Interviewer: Which surface does this nanobody cover on its target, the small ribosomal subunit protein bS18 from Actinomycetes?

The target sequence is: MAPNPKGARKGVRTPRRKTNPLTARGITEVDWKDVTLLRTFISDRGKIRARRVTGLTGQQQRRVAVAIRNAREMALLPYPNSGRG

The starting nanobody is: QVQLVESGGGLVQTGDSLRLSCAASGRTSSIRVMGWFRQAPGKERELVAAINVRSGNTYYADFAKGRFTISRDNAKNMLYLRMSSLKPEDTAVYYCAAITPRRSSWDEGDVDYWGQGTQVTVSS

In silico complex, binder last:
């Protein structure tokens, strides 16, 4: 019984291949008018999903956040917890 | 309290232009976004166009792009929708709508104020 030295790192995993939905779809510019796309990056409570969930790069995440803010100002997307009542 | 009153609807022919107006009165300083909706018989009410009161930024639904223009007259508190190249599919009741900061979006009855609507009928 020869145990593998798996205790050295917690769950080294193969890289995720499709976690970046913008790159997978060839989307290079984020359009704030594309409400359907932007809504996929917002939770049920209206919050912008964290980067670990979205799989976006830091730059993409910032661009998506700006686009969502613009859409909210046009009342196309909700602010967090606005409809919670 | 904000009151919205639409006008300018009517019967027109395919290819015609028509301008709808919406007069806003009351505590209008609180309005954040104004917009036009339409509802055809047997269909759900749908957003046509919107304008942010402070920035002047506009949004158009796909069916409206290139044919409709939303605008606002700040001095008169008037909202307009110029519709050109009208089609029978544009036949609907058109509603003026407004959202204040206490509401988040057009969805799910989040609209603060509605007008009573004005009928637009486009004959072939």
């Amino acid at each position: 019984m020869a145990p593998n030295p798996k205790g050295a790192r917690k769950g080294v995993r193969t890289p995720r291949r499709k976690t970046n939905p913008l790159t997978a779809r060839g989307i290079t510019e984020v359009d704030w008018k594309d409400v359907t796309l932007l809504r996929t990056f917002i939770s049920d409570r209206g919050k912008i999903r964290a980067r670990r969930v979205t799989g976006l790069t830091g730059q993409q995440q910032r661009r998506v956040a700006v686009a969502i803010r613009n859409a909210r100002e046009m009342a196309l997307l909700p602010y967090p917890n606005s409809g919670r009542g | 309290q904000v009151q919205l009153v639409e006008s300018g609807g009517g019967l027109v022919q395919t290819g015609d232009s028509l301008r709808l107006s919406c007069a806003a009165s009351g505590r209008t300083s609180s309005i954040r976004v104004m917009g036009w909706f339409r509802q055809a018989p047997g269909k759900e009410r749908e957003l046509v166009a919107a304008i942010n009161v402070r920035s002047g930024n506009t949004y158009y639904a796909d069916f409206a792009k290139g044919r409709f223009t939303i605008s606002r007259d700040n001095a008169k508190n008037m909202l307009y929708l110029r519709m050109s190249s009208l089609k029978p599919e544009d036949t609907a009741v058109y509603y003026c709508a407004a959202i204040t900061p206490r509401r988040s979006s057009w969805d799910e009855g989040d609209v603060d104020y509605w007008g009573q609507g004005t009928q637009v009928t486009v004959s072939s």

Designer: It covers a helix end and the following loop, from Arg72 to Pro78, plus a loop carrying Trp32 and Lys33. All structures and outcomes here come from computation, with nothing measured. Numbering runs sequentially along each chain, without an antibody scheme.

Interviewer: What holds it there?

Designer: The binder's Arg32 and Asn52 hydrogen-bond to the backbone of target Arg72 and Glu73, respectively, while its Val33 and Asn52 rest on target Met74. Binder Tyr59 lies against the target's Trp32, Lys33 and Leu76. In CDR3, Ser104 meets target Pro78, and Trp106 hydrogen-bonds to the backbone of target Met74 and Ala75 while covering Ala75 and Leu76.

Interviewer: What does the binder's first step, Ser104Arg/Ser105Thr/Trp106Phe in CDR3, do?

Designer: It ranks far worse, with no reliable pose. Phenylalanine lacks the indole NH that Trp106 can offer the target backbone, and arginine may crowd target Pro78. Either could be responsible.

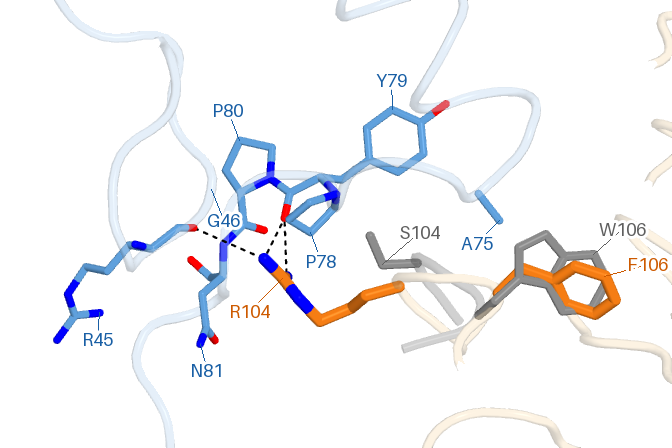
Ser104Arg/Trp106Phe near target Ala75 and Pro78, with old side chains gray, new ones orange and target residues blue. Throughout, dashed lines are the polar contacts of just the one model drawn; the description keeps to bonds found in a majority of the models.

Interviewer: And Ile51Lys/Asn52Trp/Ile99Leu?

Designer: Predicted affinity decreases sharply, and the binder finds no convincing position. Tryptophan may be too bulky where CDR2's Asn52 meets target Glu73 and Met74, though lysine also puts charge in a hydrophobic position.

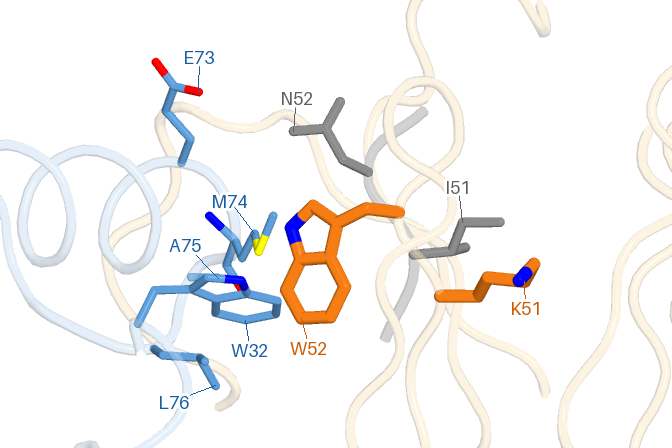
Asn52Trp/Ile51Lys beside target Glu73 and Met74.

Interviewer: How about Arg32His/Asn57Ile/Asp107Trp, one in each CDR?

Designer: It ranks about the same, so the starting design stays. His32 bonds to the backbone of target Glu73 instead of Arg72. Ile57 settles against target Trp32 and Met74, and Trp107 against target Arg39 and Pro78, yet the added contact brings no net gain.

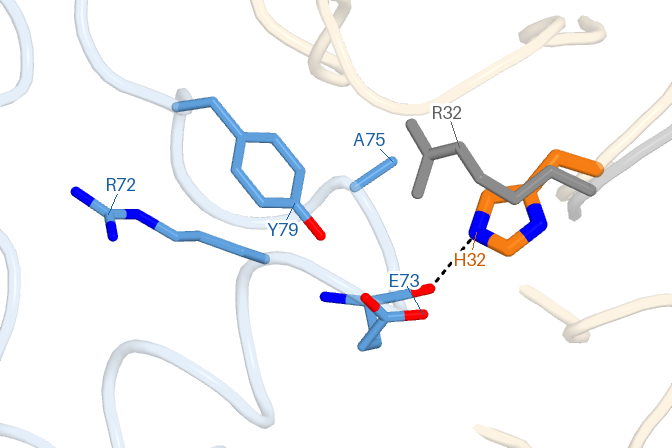
Arg32His near target Arg72 and Glu73.

Interviewer: What happens with Asn52Val/Ser104Lys/Ser105Asn?

Designer: This is computed to be strongly unfavorable, leaving the pose uncertain. Valine cannot make a side-chain hydrogen bond to target Glu73, and lysine again places a long, charged chain by target Pro78.

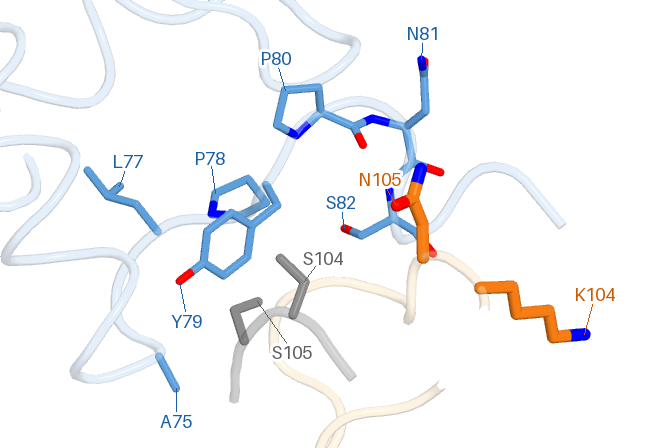
Ser105Asn/Ser104Lys near target Leu77 and Pro78, overlaid on the earlier pose.

Interviewer: And Ala50Leu/Ile51Leu/Tyr59Glu, in CDR2?

Designer: That ranks far worse, without a dependable complex. The leucines replace residues that only graze target Met74. I suspect the loss of Tyr59's ring, since glutamate is a poor partner for the target's Trp32 and Leu76.

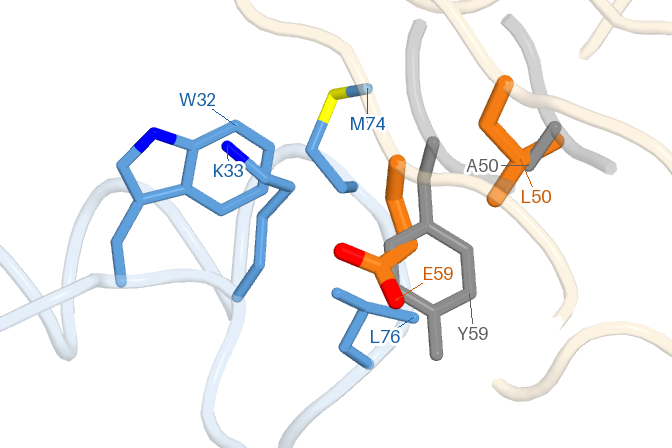
Tyr59Glu/Ala50Leu near target Trp32, Met74 and Leu76.

Interviewer: What about Arg32Asp/Val33Thr/Asn52Tyr?

Designer: Predicted affinity decreases steeply, and no clear pose emerges. Aspartate cannot donate a hydrogen bond to the backbone of target Arg72, threonine brings polarity against target Met74, and tyrosine may overfill the space beside it.

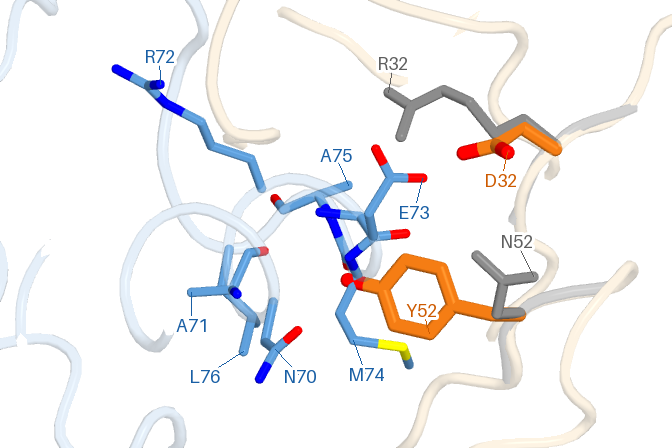
Asn52Tyr/Arg32Asp by target Arg72, Glu73 and Met74, overlaid on the earlier pose.

Interviewer: How does Thr58Phe/Tyr59Phe/Asp107His fare?

Designer: It ranks worse, and its placement is doubtful. Position 59 keeps its ring but loses its hydroxyl, while 58, previously just skimming target Trp32, becomes much larger. The old contacts don't identify the cause.

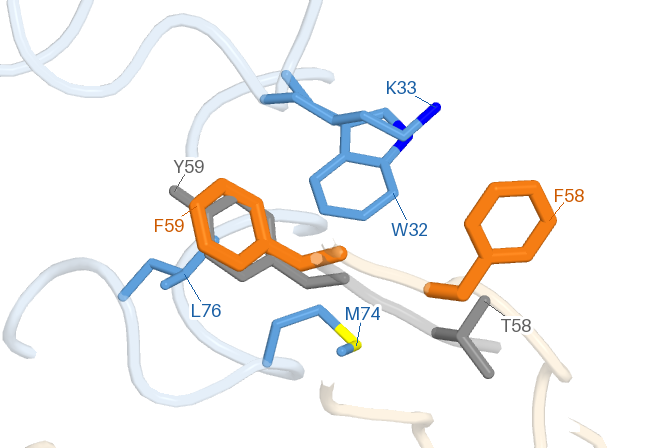
Tyr59Phe/Thr58Phe near target Trp32, Lys33 and Leu76.

Interviewer: And Thr58Ile/Ser105Thr/Asp107Arg?

Designer: It ranks better and becomes the best design so far. Thr105 rests on target Pro78, which serine only brushed, so its extra methyl may help. Ile58 remains at the fringe, and Arg107 has no steady partner, so the credit is uncertain.

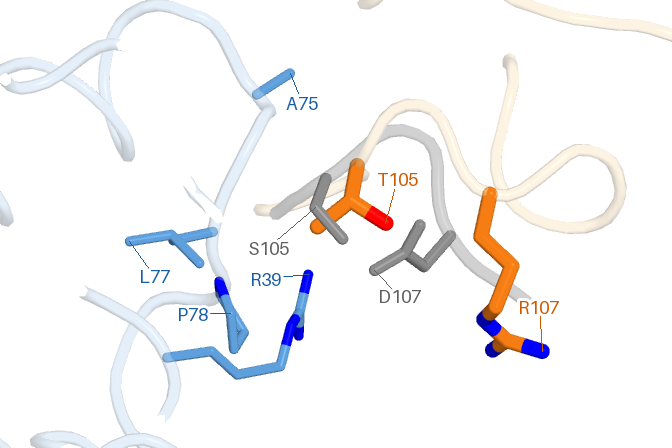
Ser105Thr/Asp107Arg near target Arg39 and Pro78.

Interviewer: On that design, what does Asn52His/Asn57Asp/Ser104Ala do?

Designer: Predicted affinity increases, and all three carry forward. Asn52 bonded to the backbone of target Glu73; His52 hydrogen-bonds to that glutamate and also lies against it and Met74. A compact polar ring plausibly suits both jobs. Asp57 keeps the contact with target Trp32, and Ala104 still just grazes target Ala75.

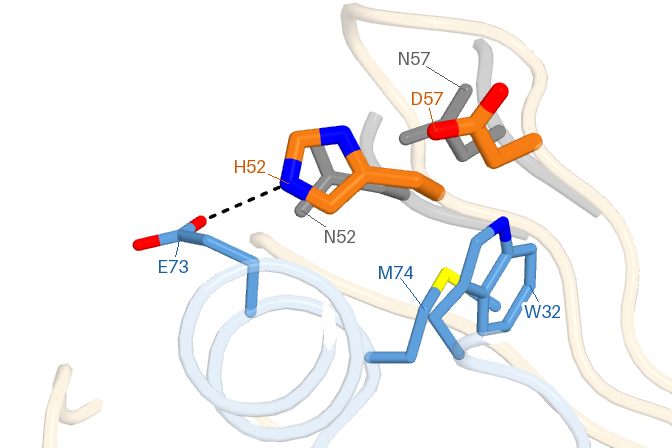
Asn52His/Asn57Asp beside target Trp32, Glu73 and Met74.

Interviewer: What about Pro101Asp/Asp110Glu/Asp112Asn, in CDR3?

Designer: It is computed to be favorable, giving a new best design so far. None of these positions holds a steady target contact before or after, but the binder's Arg102 gains a salt bridge with target Glu73. Removing the proline may let the loop adjust, although no variant isolates that.

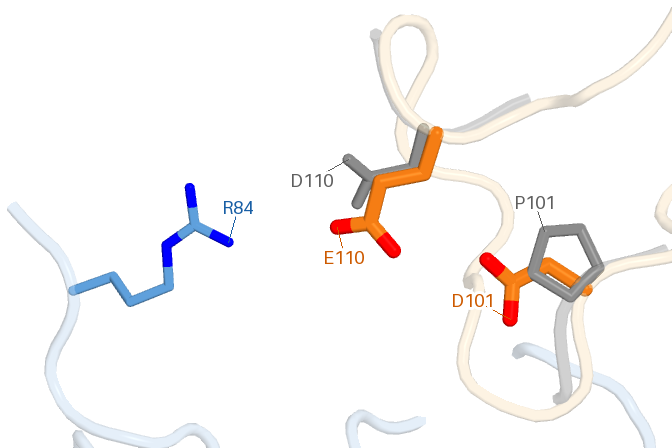
Asp110Glu/Pro101Asp, shown with target Arg84.

Interviewer: And Val33Ile/Asp57Glu/Tyr59Asp?

Designer: It ranks far worse, with no trustworthy pose. Tyr59, which by now also reaches target Val35, again gives way to an acid on a largely hydrophobic patch. Isoleucine could also crowd target Met74.

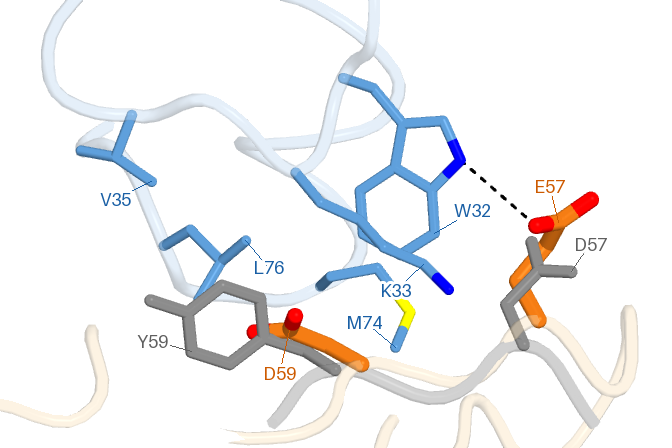
Tyr59Asp/Asp57Glu near target Trp32, Val35 and Leu76.

Interviewer: How does Asp57Asn/Ile58Thr/Val111Tyr compare?

Designer: Predicted affinity decreases greatly, and the pose becomes unclear. Two substitutions restore starting residues near target Trp32, and Val111 has no lasting target contact. The contacts leave this unexplained; tyrosine might disturb CDR3's shape.

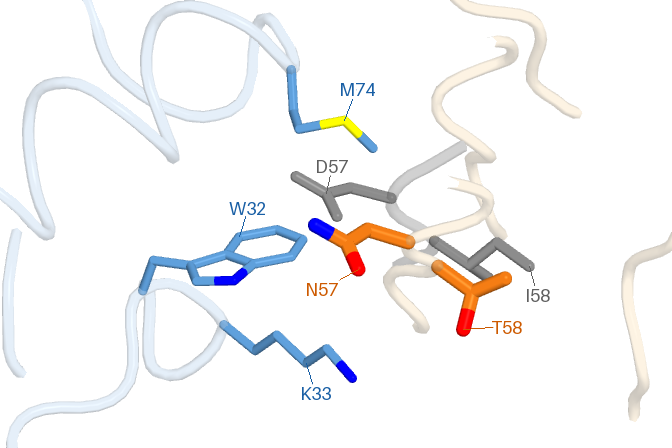
Asp57Asn/Ile58Thr near target Trp32 and Met74.

Interviewer: What comes of Ile51Ser/Arg102Asn/Thr105Ser?

Designer: The ranking is essentially unchanged, and these are not kept. Ser51 remains marginal, Ser105 shifts from target Pro78 to Ala75, and Asn102 gives up the salt bridge for a faint touch on target Tyr79. That bridge therefore seems dispensable, at least in this combination.

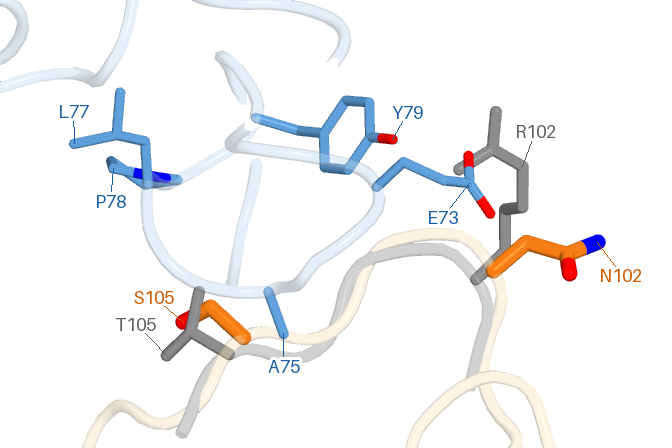
Thr105Ser/Arg102Asn near target Glu73, Ala75 and Pro78.

Interviewer: And Asp57Glu/Ile99Pro/Thr105Ser?

Designer: It is computed to be unfavorable. Glu57 still meets target Trp32, but Ser105 leaves target Pro78. The binder's Arg32 also loses its bond to target Arg72, and Tyr59 its contact with target Val35. Since the previous step tolerates Ser105, glutamate or proline may be shifting the fit.

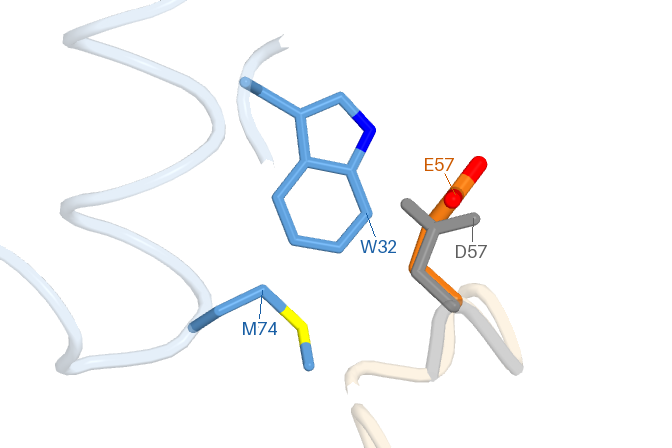
Asp57Glu beside target Trp32 and Met74.

Interviewer: What about Asp57Glu/Ile99Phe/Arg103Tyr?

Designer: This ranks far worse, and no settled complex appears. In the best design so far, Arg103 lies along target Tyr79 and hydrogen-bonds to the backbone of target Pro80. Tyrosine may not manage both, though the other substitutions could contribute.

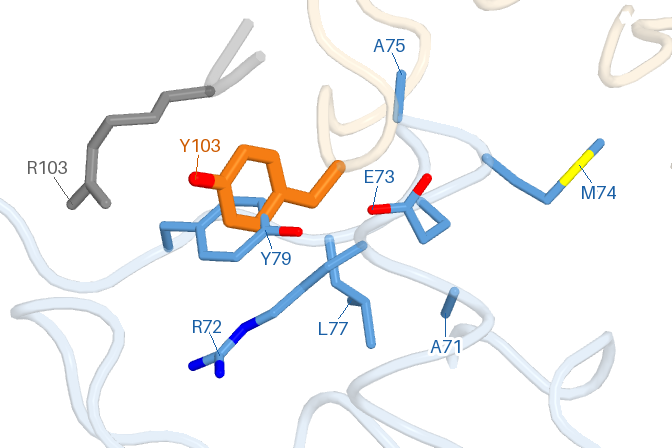
Arg103Tyr near target Leu77 and Tyr79, overlaid on the earlier pose.

Interviewer: And Val33Gly/Asp57Ser/Ile58Leu?

Designer: Predicted affinity decreases markedly, with the binder's position unresolved. Glycine removes the side chain resting on target Met74, and serine offers target Trp32 less surface, so lost packing is a plausible reason.

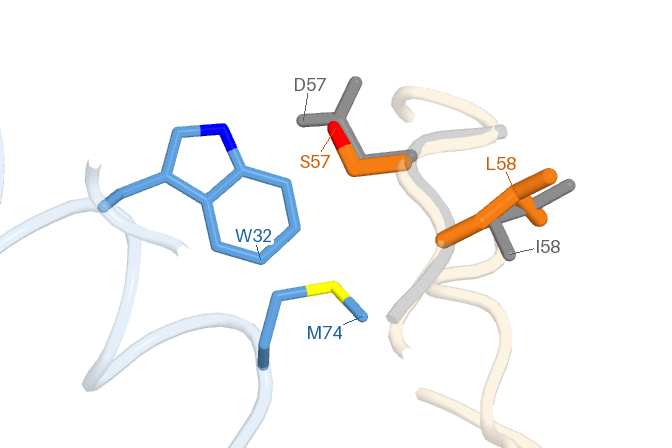
Asp57Ser/Ile58Leu by target Trp32 and Met74, overlaid on the earlier pose.

Interviewer: How does Ile58Lys/Arg103Tyr/Trp106Tyr fare?

Designer: It is computed to be highly unfavorable, with no credible pose. Arg103 and Trp106 each combine packing with hydrogen bonding to the target backbone, and tyrosine probably reproduces neither geometry. Lys58 also brings positive charge near target Lys33.

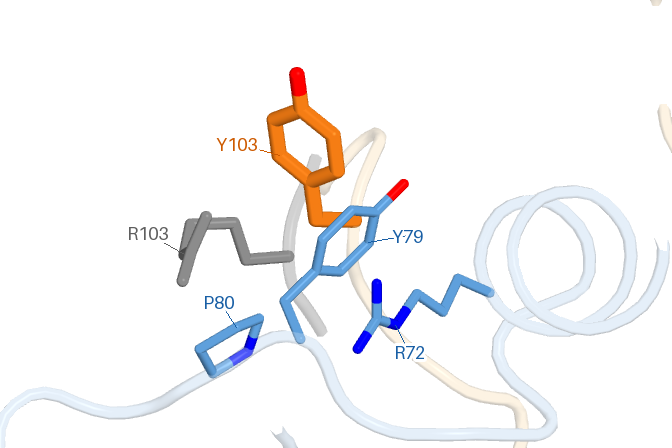
Arg103Tyr near target Tyr79 and Pro80, overlaid on the earlier pose.

Interviewer: Which design is best overall?

Designer: The one combining Thr58Ile/Ser105Thr/Asp107Arg, Asn52His/Asn57Asp/Ser104Ala and Pro101Asp/Asp110Glu/Asp112Asn. It ranks far better than the start, with a confidently predicted interface.

Its sequence is: QVQLVESGGGLVQTGDSLRLSCAASGRTSSIRVMGWFRQAPGKERELVAAIHVRSGDIYYADFAKGRFTISRDNAKNMLYLRMSSLKPEDTAVYYCAAITDRRATWREGEVNYWGQGTQVTVSS

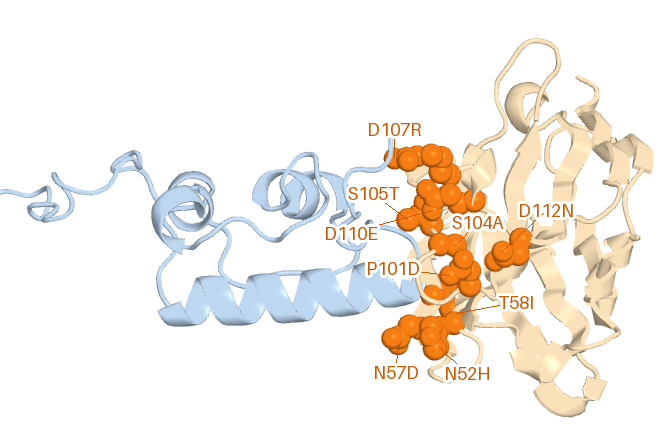
The final complex, with the target pale blue, the binder pale orange and side chains differing from the start as orange spheres.

Interviewer: So what does this target want from a binder?

Designer: The predictions favor hydrogen bonds along the target's exposed backbone, backed by close hydrophobic packing. On the binder, that means Trp106 over target Met74 to Leu76, Tyr59 across the patch around target Trp32, and Val33 on target Met74. They also favor a donor such as arginine at binder position 32, a compact polar histidine at 52, aspartate at 57, arginine at 103, and small residues at 104 and 105. Arg102's salt bridge appears optional, and Arg107 sits near target Arg39, a like-charge pairing not worth copying on its own merits.

The predictions argue against acids at binder position 59, large aromatics or valine at 52, long basic chains at 104, and replacing Val33, Arg103 or Trp106. Because the substitutions come in groups, each preference remains an inference.